Designing a minibinder against a DUF2017 family protein

The target is a DUF2017 family protein from Amnibacterium.

Target sequence: MRILGEFHWKGGAIERRFTGAERKMIGNLATGLAETMATAEDPEAAEDAVLLRLLPVAVPEDPEASAEFADATRERLAAAKTEGANRVVADLEAAPGGVVRLDEEAAVVWVKALGDLRIALATRVGIENVQKASSPQGLVYAWLTWLQGSLVDALDAA

Starting binder sequence: SIEEEAEKRFREYIEKVIKKSDLSEENKREFAEEAIKNFAEALKKFLSENDLDAPELWLYIGLLAHFVAVNVYRKYERRDRRERRARQ

This is the structural model for those sequences.
Amino acid sequence: MRILGEFHWKGGAIERRFTGAERKMIGNLATGLAETMATAEDPEAAEDAVLLRLLPVAVPEDPEASAEFADATRERLAAAKTEGANRVVADLEAAPGGVVRLDEEAAVVWVKALGDLRIALATRVGIENVQKASSPQGLVYAWLTWLQGSLVDALDAA
Amino acid sequence: SIEEEAEKRFREYIEKVIKKSDLSEENKREFAEEAIKNFAEALKKFLSENDLDAPELWLYIGLLAHFVAVNVYRKYERRDRRERRARQ
């Protein structure tokens, strides 16, 4: 059992050591998010709660322009969220000795991706269930929240 | 057992927290007693509701330990601050 480590500045980058279990957990969540984003154009996934939550698209008053605008906007948002999730996976896989090093640009990408993962988890599990710290999903949600806060704090200290 | 090992490691963790803490000696003692009790109760419930030996089990136990300790510590930190202000 180990004390949870914070993101911290070291030698011009923000660092955090991730254990194998931590990498597997975030990797699984990020891969799942990317798989969900890949269904954004699938009509059968139109009512997927995570897609509705993460890909909100305002509808213009012109019905014809609305459809084209919505499709293009959803594609761009889904691609951006997929890219963020894939960046997290890549950074974890490349981390020597489990030490992730992030410049400010990468740290911002991670903050956004952690936010997307939190929303996806809460949506799938239910908000009331992620607030139960004694459940596995509640613990993961609290951990993602803590990680994101730690990374924001490191960014603010720069 | 997993339960016994986790509780042993939690006590060791609490001792480290106390060594670095500015809490009064009374608040350190009460923090430790409550944290250890709360972790034992939460761990027992968690293990009864979840598959033992799951590959991620020790990650979940570590998260549980962390958040139990943080929640109890914040309680005593606020109490300690109030007591300090009352003495000034």

Every structure and binding effect described here is predicted by computation, not measured.

1. Q: What happens with tyrosine in place of Arg9 and leucine in place of His66 in the binder? A: The pair is predicted to be neutral, so the starting design remains the baseline. Position 9 makes no steady contact either way, while position 66 moves from target Leu4 to Trp146. The binder shifts, gaining contacts with target Ile3 and Leu4 but losing others with Ile3 and Met25, changes that may cancel.

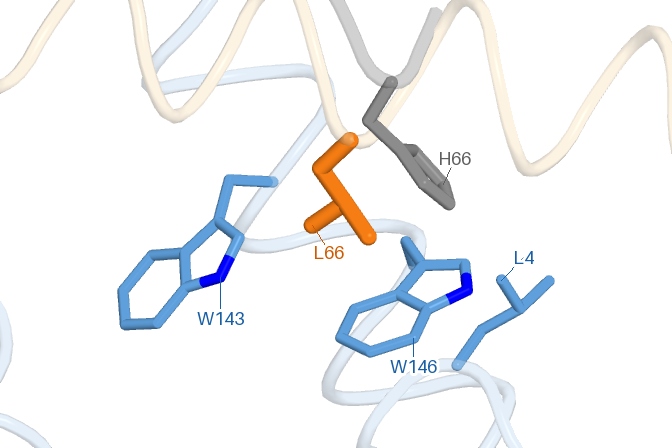
Leucine in place of His66 near target Leu4, Trp143 and Trp146, with the old side chain gray, the new one orange and target residues blue. Each close-up shows one of several predicted models, with close polar atoms joined by dashes; the text counts only contacts that most of the models share.

2. Q: What about isoleucine in place of Val17 and phenylalanine in place of Leu59? A: This variant is far superior by the score and becomes the baseline. Phe59 keeps leucine's contacts with target Ala21, Glu22 and Met25 and adds Trp143, so its larger ring plausibly bridges two target helices. Ile17 only grazes target Met1. Elsewhere, binder Glu49 and Asn50 gain hydrogen bonds to target Ser134. Neither mutation can take sole credit.

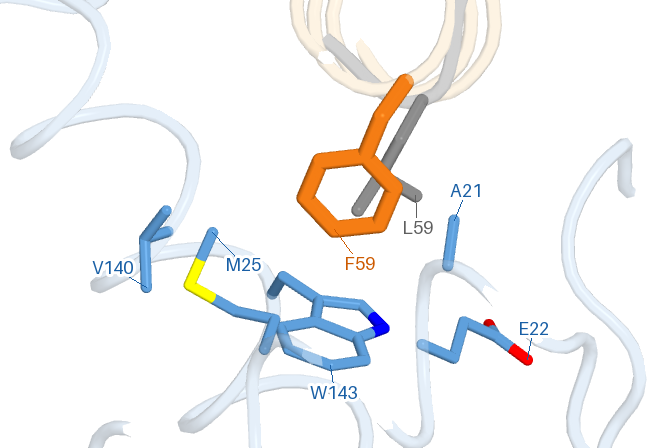
Phenylalanine in place of Leu59, near target Ala21, Glu22, Met25 and Trp143.

3. Q: How does the binder fare with leucine in place of His66 and aspartate in place of Arg74? A: The predicted effect is positive, and both mutations are carried forward. Leu66 gives up histidine's hydrogen bonds to the backbone of target Ile3 and Leu4 but still rests against Trp146. Arg74 sits near target Arg2, whereas Asp74 has no steady contact, so relief of charge repulsion may contribute.

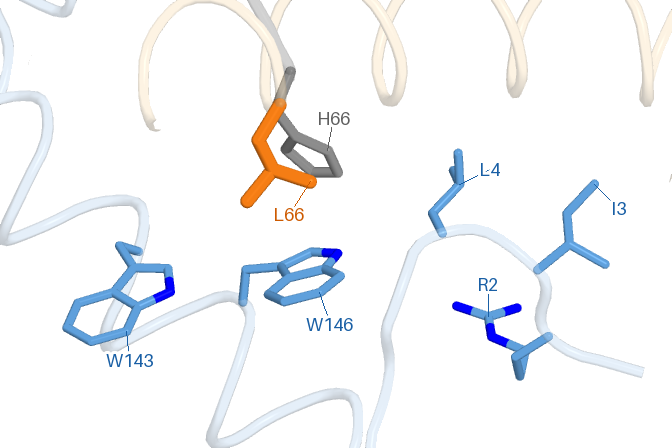
Leucine in place of His66, near target Arg2, Ile3, Leu4 and Trp146.

4. Q: What does tryptophan in place of Leu63 do? A: It is expected to hurt badly and is discarded. Leu63, on the binder's third helix, nestles against target Leu139, Val140 and Trp143. The variant cannot be placed on the target with confidence, so its contacts are unknown, but tryptophan may be too bulky for this spot.

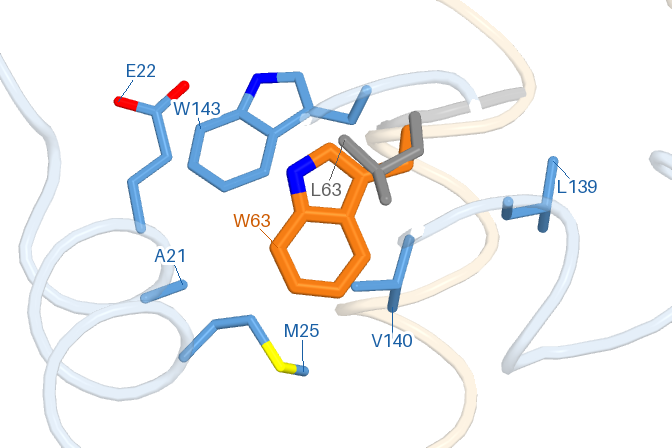
Tryptophan in place of Leu63, with target Leu139, Val140 and Trp143.

5. Q: And asparagine in place of Val70? A: It is predicted to be strongly deleterious, so valine stays. Valine touches target Leu4 and Trp146, while asparagine keeps only Leu4. A polar amide is probably a poor partner for these two hydrophobic side chains.

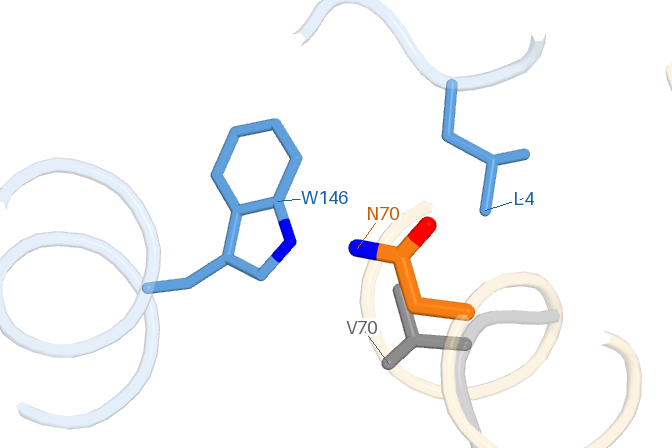
Asparagine in place of Val70, near target Leu4 and Trp146.

6. Q: What follows from leucine in place of both Phe59 and Val70? A: The variant is inferior by the score, and the baseline stands. Leu59 retains target Ala21 and Met25 but loses Glu22 and Trp143, while Leu70 keeps valine's partners. The contacts point toward the missing ring at position 59, although extra bulk at 70 could also matter.

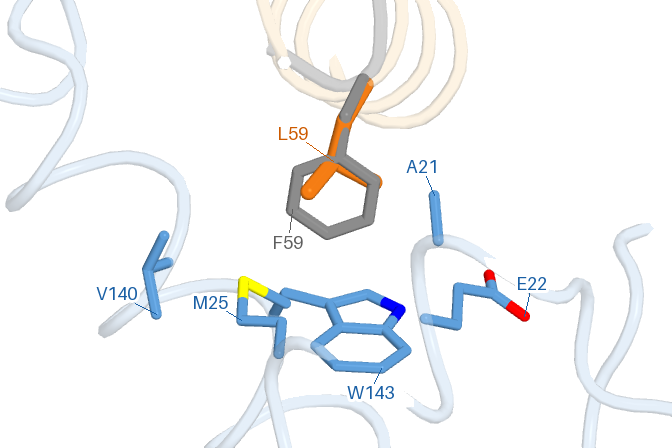
Leucine in place of Phe59, near target Ala21, Glu22, Met25 and Trp143.

7. Q: What about valine in place of Tyr13 and isoleucine in place of Leu64? A: The predicted effect is negative, and neither is kept. Position 13 loses a faint contact with target Leu4, and position 64 meets target Leu139 either way. Binder Tyr60 even gains a contact with that leucine, so the contacts do not readily explain the result.

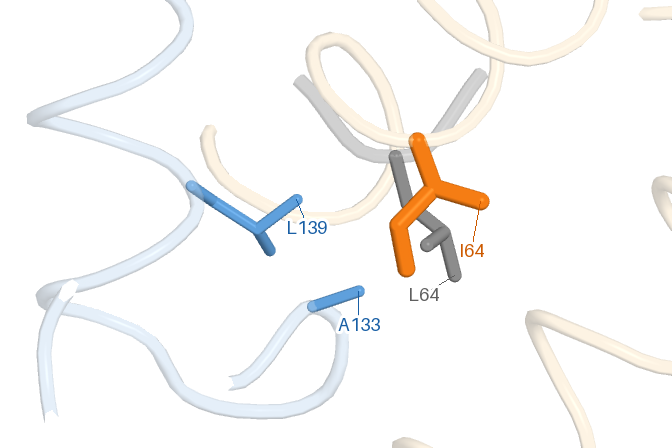
Isoleucine in place of Leu64, near target Ala133 and Leu139.

8. Q: How do alanine in place of Leu66 and methionine in place of Ala69 perform? A: Together they are expected to hurt greatly and are dropped. Position 66 leaves target Trp146 for Ile3 and Leu4, and binder Met69 also meets target Ile3. Binder Phe67 loses target Trp146 too, while binder Ile17 and Lys20 lose their contacts. Uncovering that tryptophan may account for much of the cost.

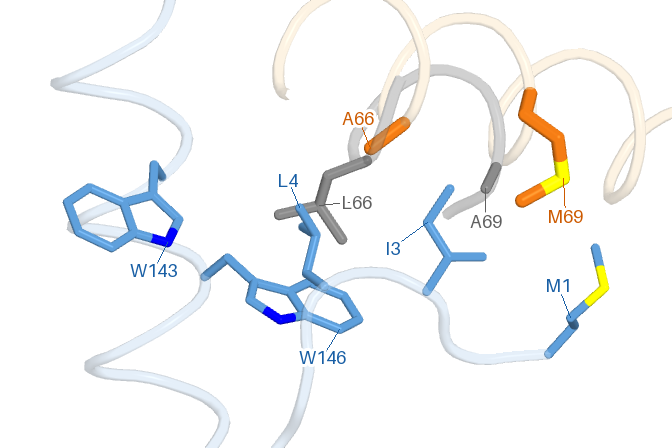
Alanine in place of Leu66 and methionine in place of Ala69, near target Ile3, Leu4 and Trp146.

9. Q: What comes of valine in place of Ile17 and phenylalanine in place of Tyr60? A: The pair is predicted to be deleterious, leaving the baseline unchanged. Val17 touches target Ile3 as well as Leu4. Phe60, lacking tyrosine's hydroxyl, keeps target Pro136 and trades Met25 for Leu139 and Val140. These hydrophobic contacts look reasonable and offer no clear cause for the decline.

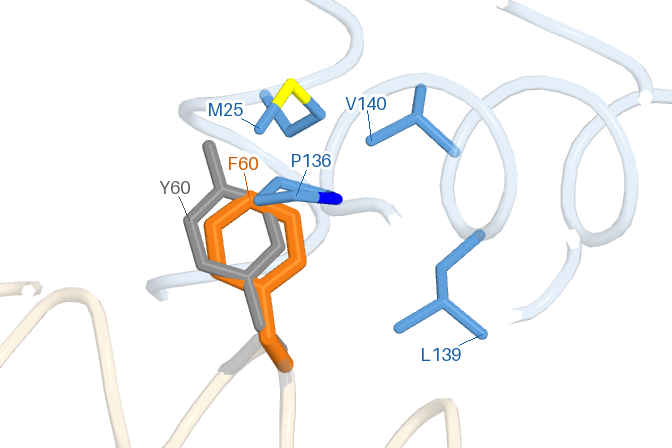
Phenylalanine in place of Tyr60, near target Met25, Pro136, Leu139 and Val140.

10. Q: What is the effect of histidine in place of Phe67? A: It is expected to help, and this variant becomes the baseline. Phenylalanine lies against target Ala142, Trp143 and Trp146, whereas histidine contacts Leu139 instead. A smaller, more polar ring may be easier to accommodate here, but the contacts alone do not explain the gain.

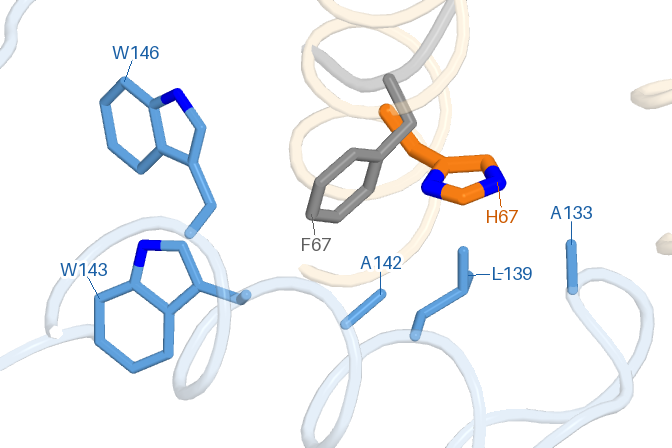
Histidine in place of Phe67, near target Leu139, Ala142, Trp143 and Trp146.

11. Q: And methionine in place of Tyr60? A: The mutation is predicted to be neutral and is not adopted. Methionine keeps target Pro136 and adds Val140, while binder Leu52 also reaches the proline. A flexible hydrophobic chain seems able to stand in for the ring without improving on it.

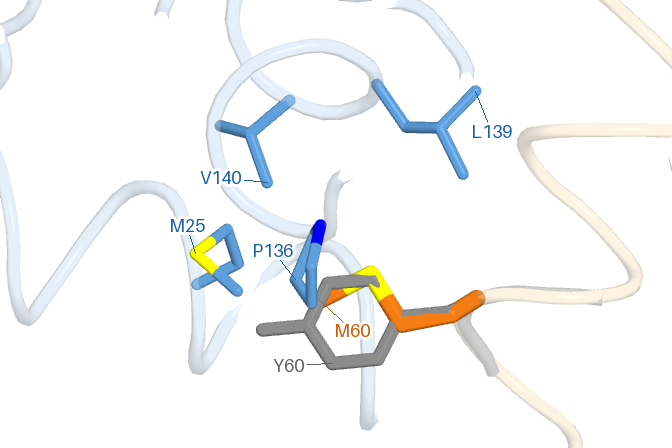
Methionine in place of Tyr60, near target Pro136 and Val140.

12. Q: What does glutamine in place of Asn71 do? A: The variant is about level by the score, so asparagine stays. Neither amide makes a lasting contact with the target, which probably explains why the extra length matters little.

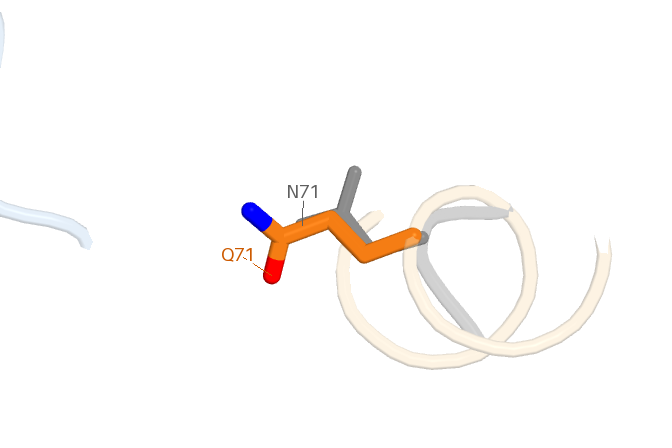
Glutamine in place of Asn71, with no target residue close enough to be drawn.

13. Q: What happens with valine in place of Lys20 and tryptophan in place of Leu64? A: The predicted effect is strongly negative, and both are discarded. Position 20 still touches target Ile3. Trp64 keeps target Leu139 and extends to Ala133 and Ser134, while binder Lys45 loses its contact with that serine and Glu49 its hydrogen bond. The large ring may displace the binder's second helix from this target loop.

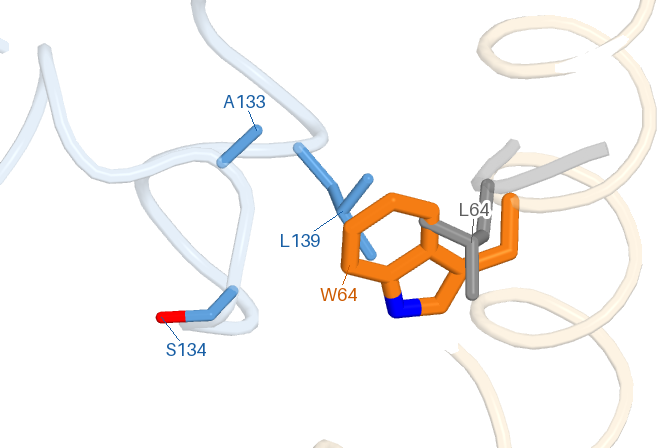
Tryptophan in place of Leu64, near target Ala133, Ser134 and Leu139.

14. Q: How about glutamate in place of Asn38 and phenylalanine in place of Tyr73? A: They are expected to make little difference, and the baseline holds. Position 38 has no steady target partner before or after. The ring at 73 switches from target Ile3 to Leu4, apparently an even exchange of hydrophobic neighbors.

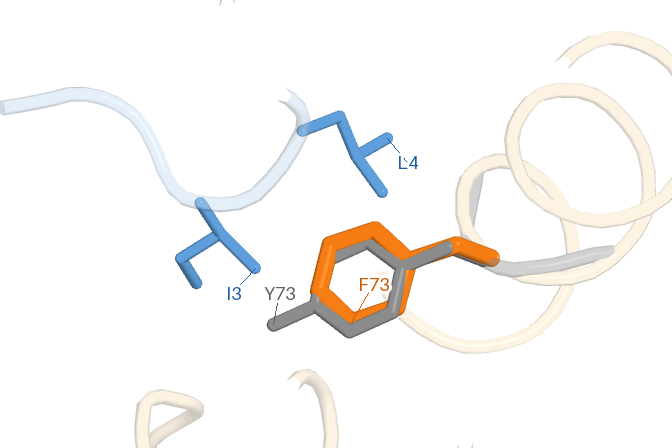
Phenylalanine in place of Tyr73, near target Ile3 and Leu4.

15. Q: What does phenylalanine in place of Tyr73 do alone? A: It is predicted to be neutral, and tyrosine is retained. Tyrosine's contact with target Ile3 gives way to a light brush against Ile3 and Leu4. This suggests that neither the hydroxyl nor close packing here contributes much.

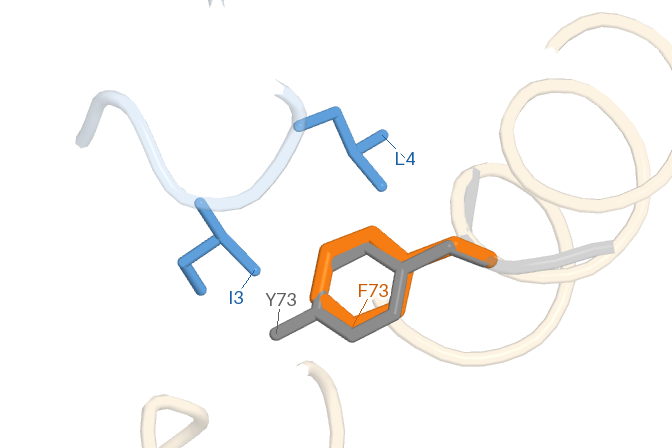
Phenylalanine in place of Tyr73, beside target Ile3 and Leu4.

16. Q: What about tyrosine in place of Glu77? A: The score hardly moves, so the mutation is left out. Glutamate has no steady contact, while tyrosine reaches target Met1. A chain end is often mobile, so touching it may be worth little.

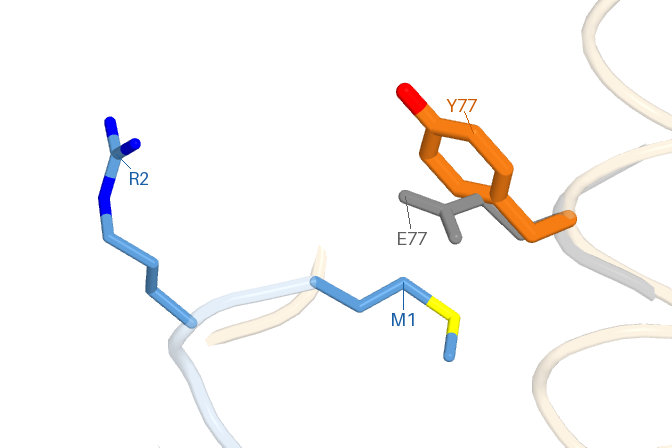
Tyrosine in place of Glu77, near target Met1 and Arg2.

17. Q: What results from isoleucine in place of Leu57 and histidine in place of Leu66? A: The predicted effect is neutral, and neither is carried forward. Position 57 forms no steady contact in either form. His66 keeps target Trp146 and adds a hydrogen bond to the Leu4 backbone, perhaps offset by the cost of burying a polar ring. This hints, without isolating it, that Asp74 drives the gain in variant 3.

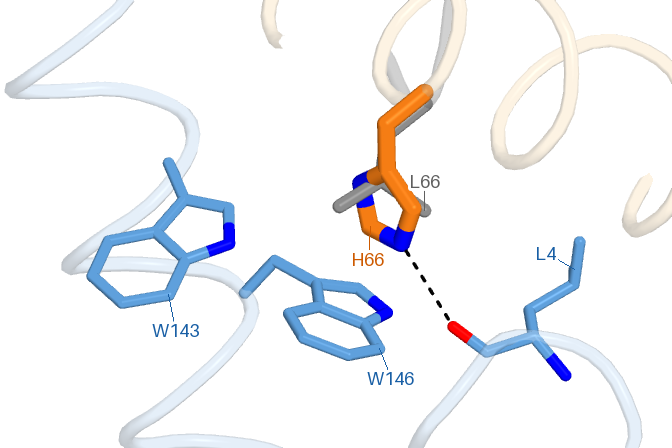
Histidine in place of Leu66, near target Leu4, Trp143 and Trp146.

18. Q: How does the binder fare with leucine in place of Tyr60 and phenylalanine in place of Val70? A: The variant is far inferior by the score and is set aside. Leu60 still meets target Pro136, but Phe70 keeps only target Leu4 and loses Trp146, as asparagine does in variant 5. Binder Phe46 also loses target Ser135. The parallel implicates position 70, though either mutation could contribute.

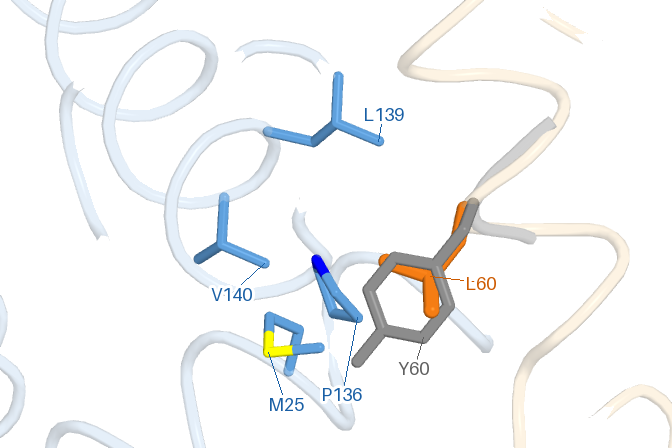
Leucine in place of Tyr60, near target Met25, Pro136, Leu139 and Val140.

The best design is variant 10, which carries Ile17, Phe59, Leu66, His67 and Asp74. It is far superior to the start by the score, and its interface is predicted with confidence.

Final binder sequence: SIEEEAEKRFREYIEKIIKKSDLSEENKREFAEEAIKNFAEALKKFLSENDLDAPELWFYIGLLALHVAVNVYDKYERRDRRERRARQ

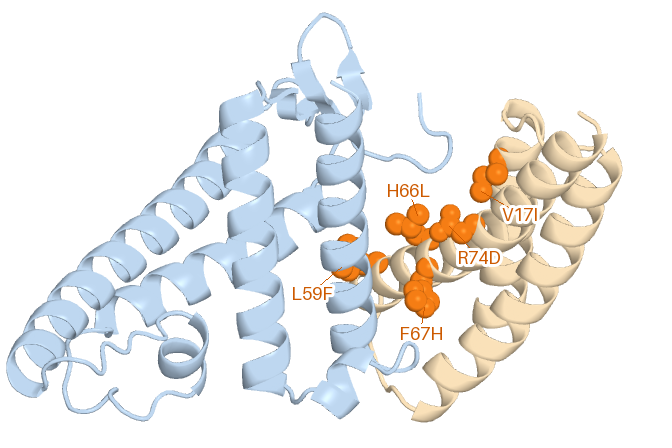
The final complex, with the target pale blue, the binder pale orange and side chains that differ from the start as orange spheres.

The predictions favor a largely hydrophobic face on the binder's third helix, with side chains of well-matched size. They prefer an aromatic ring at 59 against target Ala21, Glu22 and Met25, and leucines at 63 and 64 around target Leu139. Histidine outperforms phenylalanine at 67, and tyrosine or methionine serves at 60 beside target Pro136. Target Trp146 appears best covered by leucine or histidine at 66 together with a compact valine at 70.

On the flanks, binder Ile17, Lys20 and Tyr73 meet the target's Ile3 and Leu4 segment. Binder Lys45 and Phe46 lie against the target's Ser134 loop, where the polar binder residues Glu49 and Asn50 supply hydrogen bonds.

The predictions disfavor tryptophan at 63 and asparagine at 70. Paired mutations also caution, less directly, against tryptophan at 64, alanine at 66, phenylalanine at 70 and a positive charge at 74 near target Arg2. Extra contacts alone do not reliably improve predicted binding.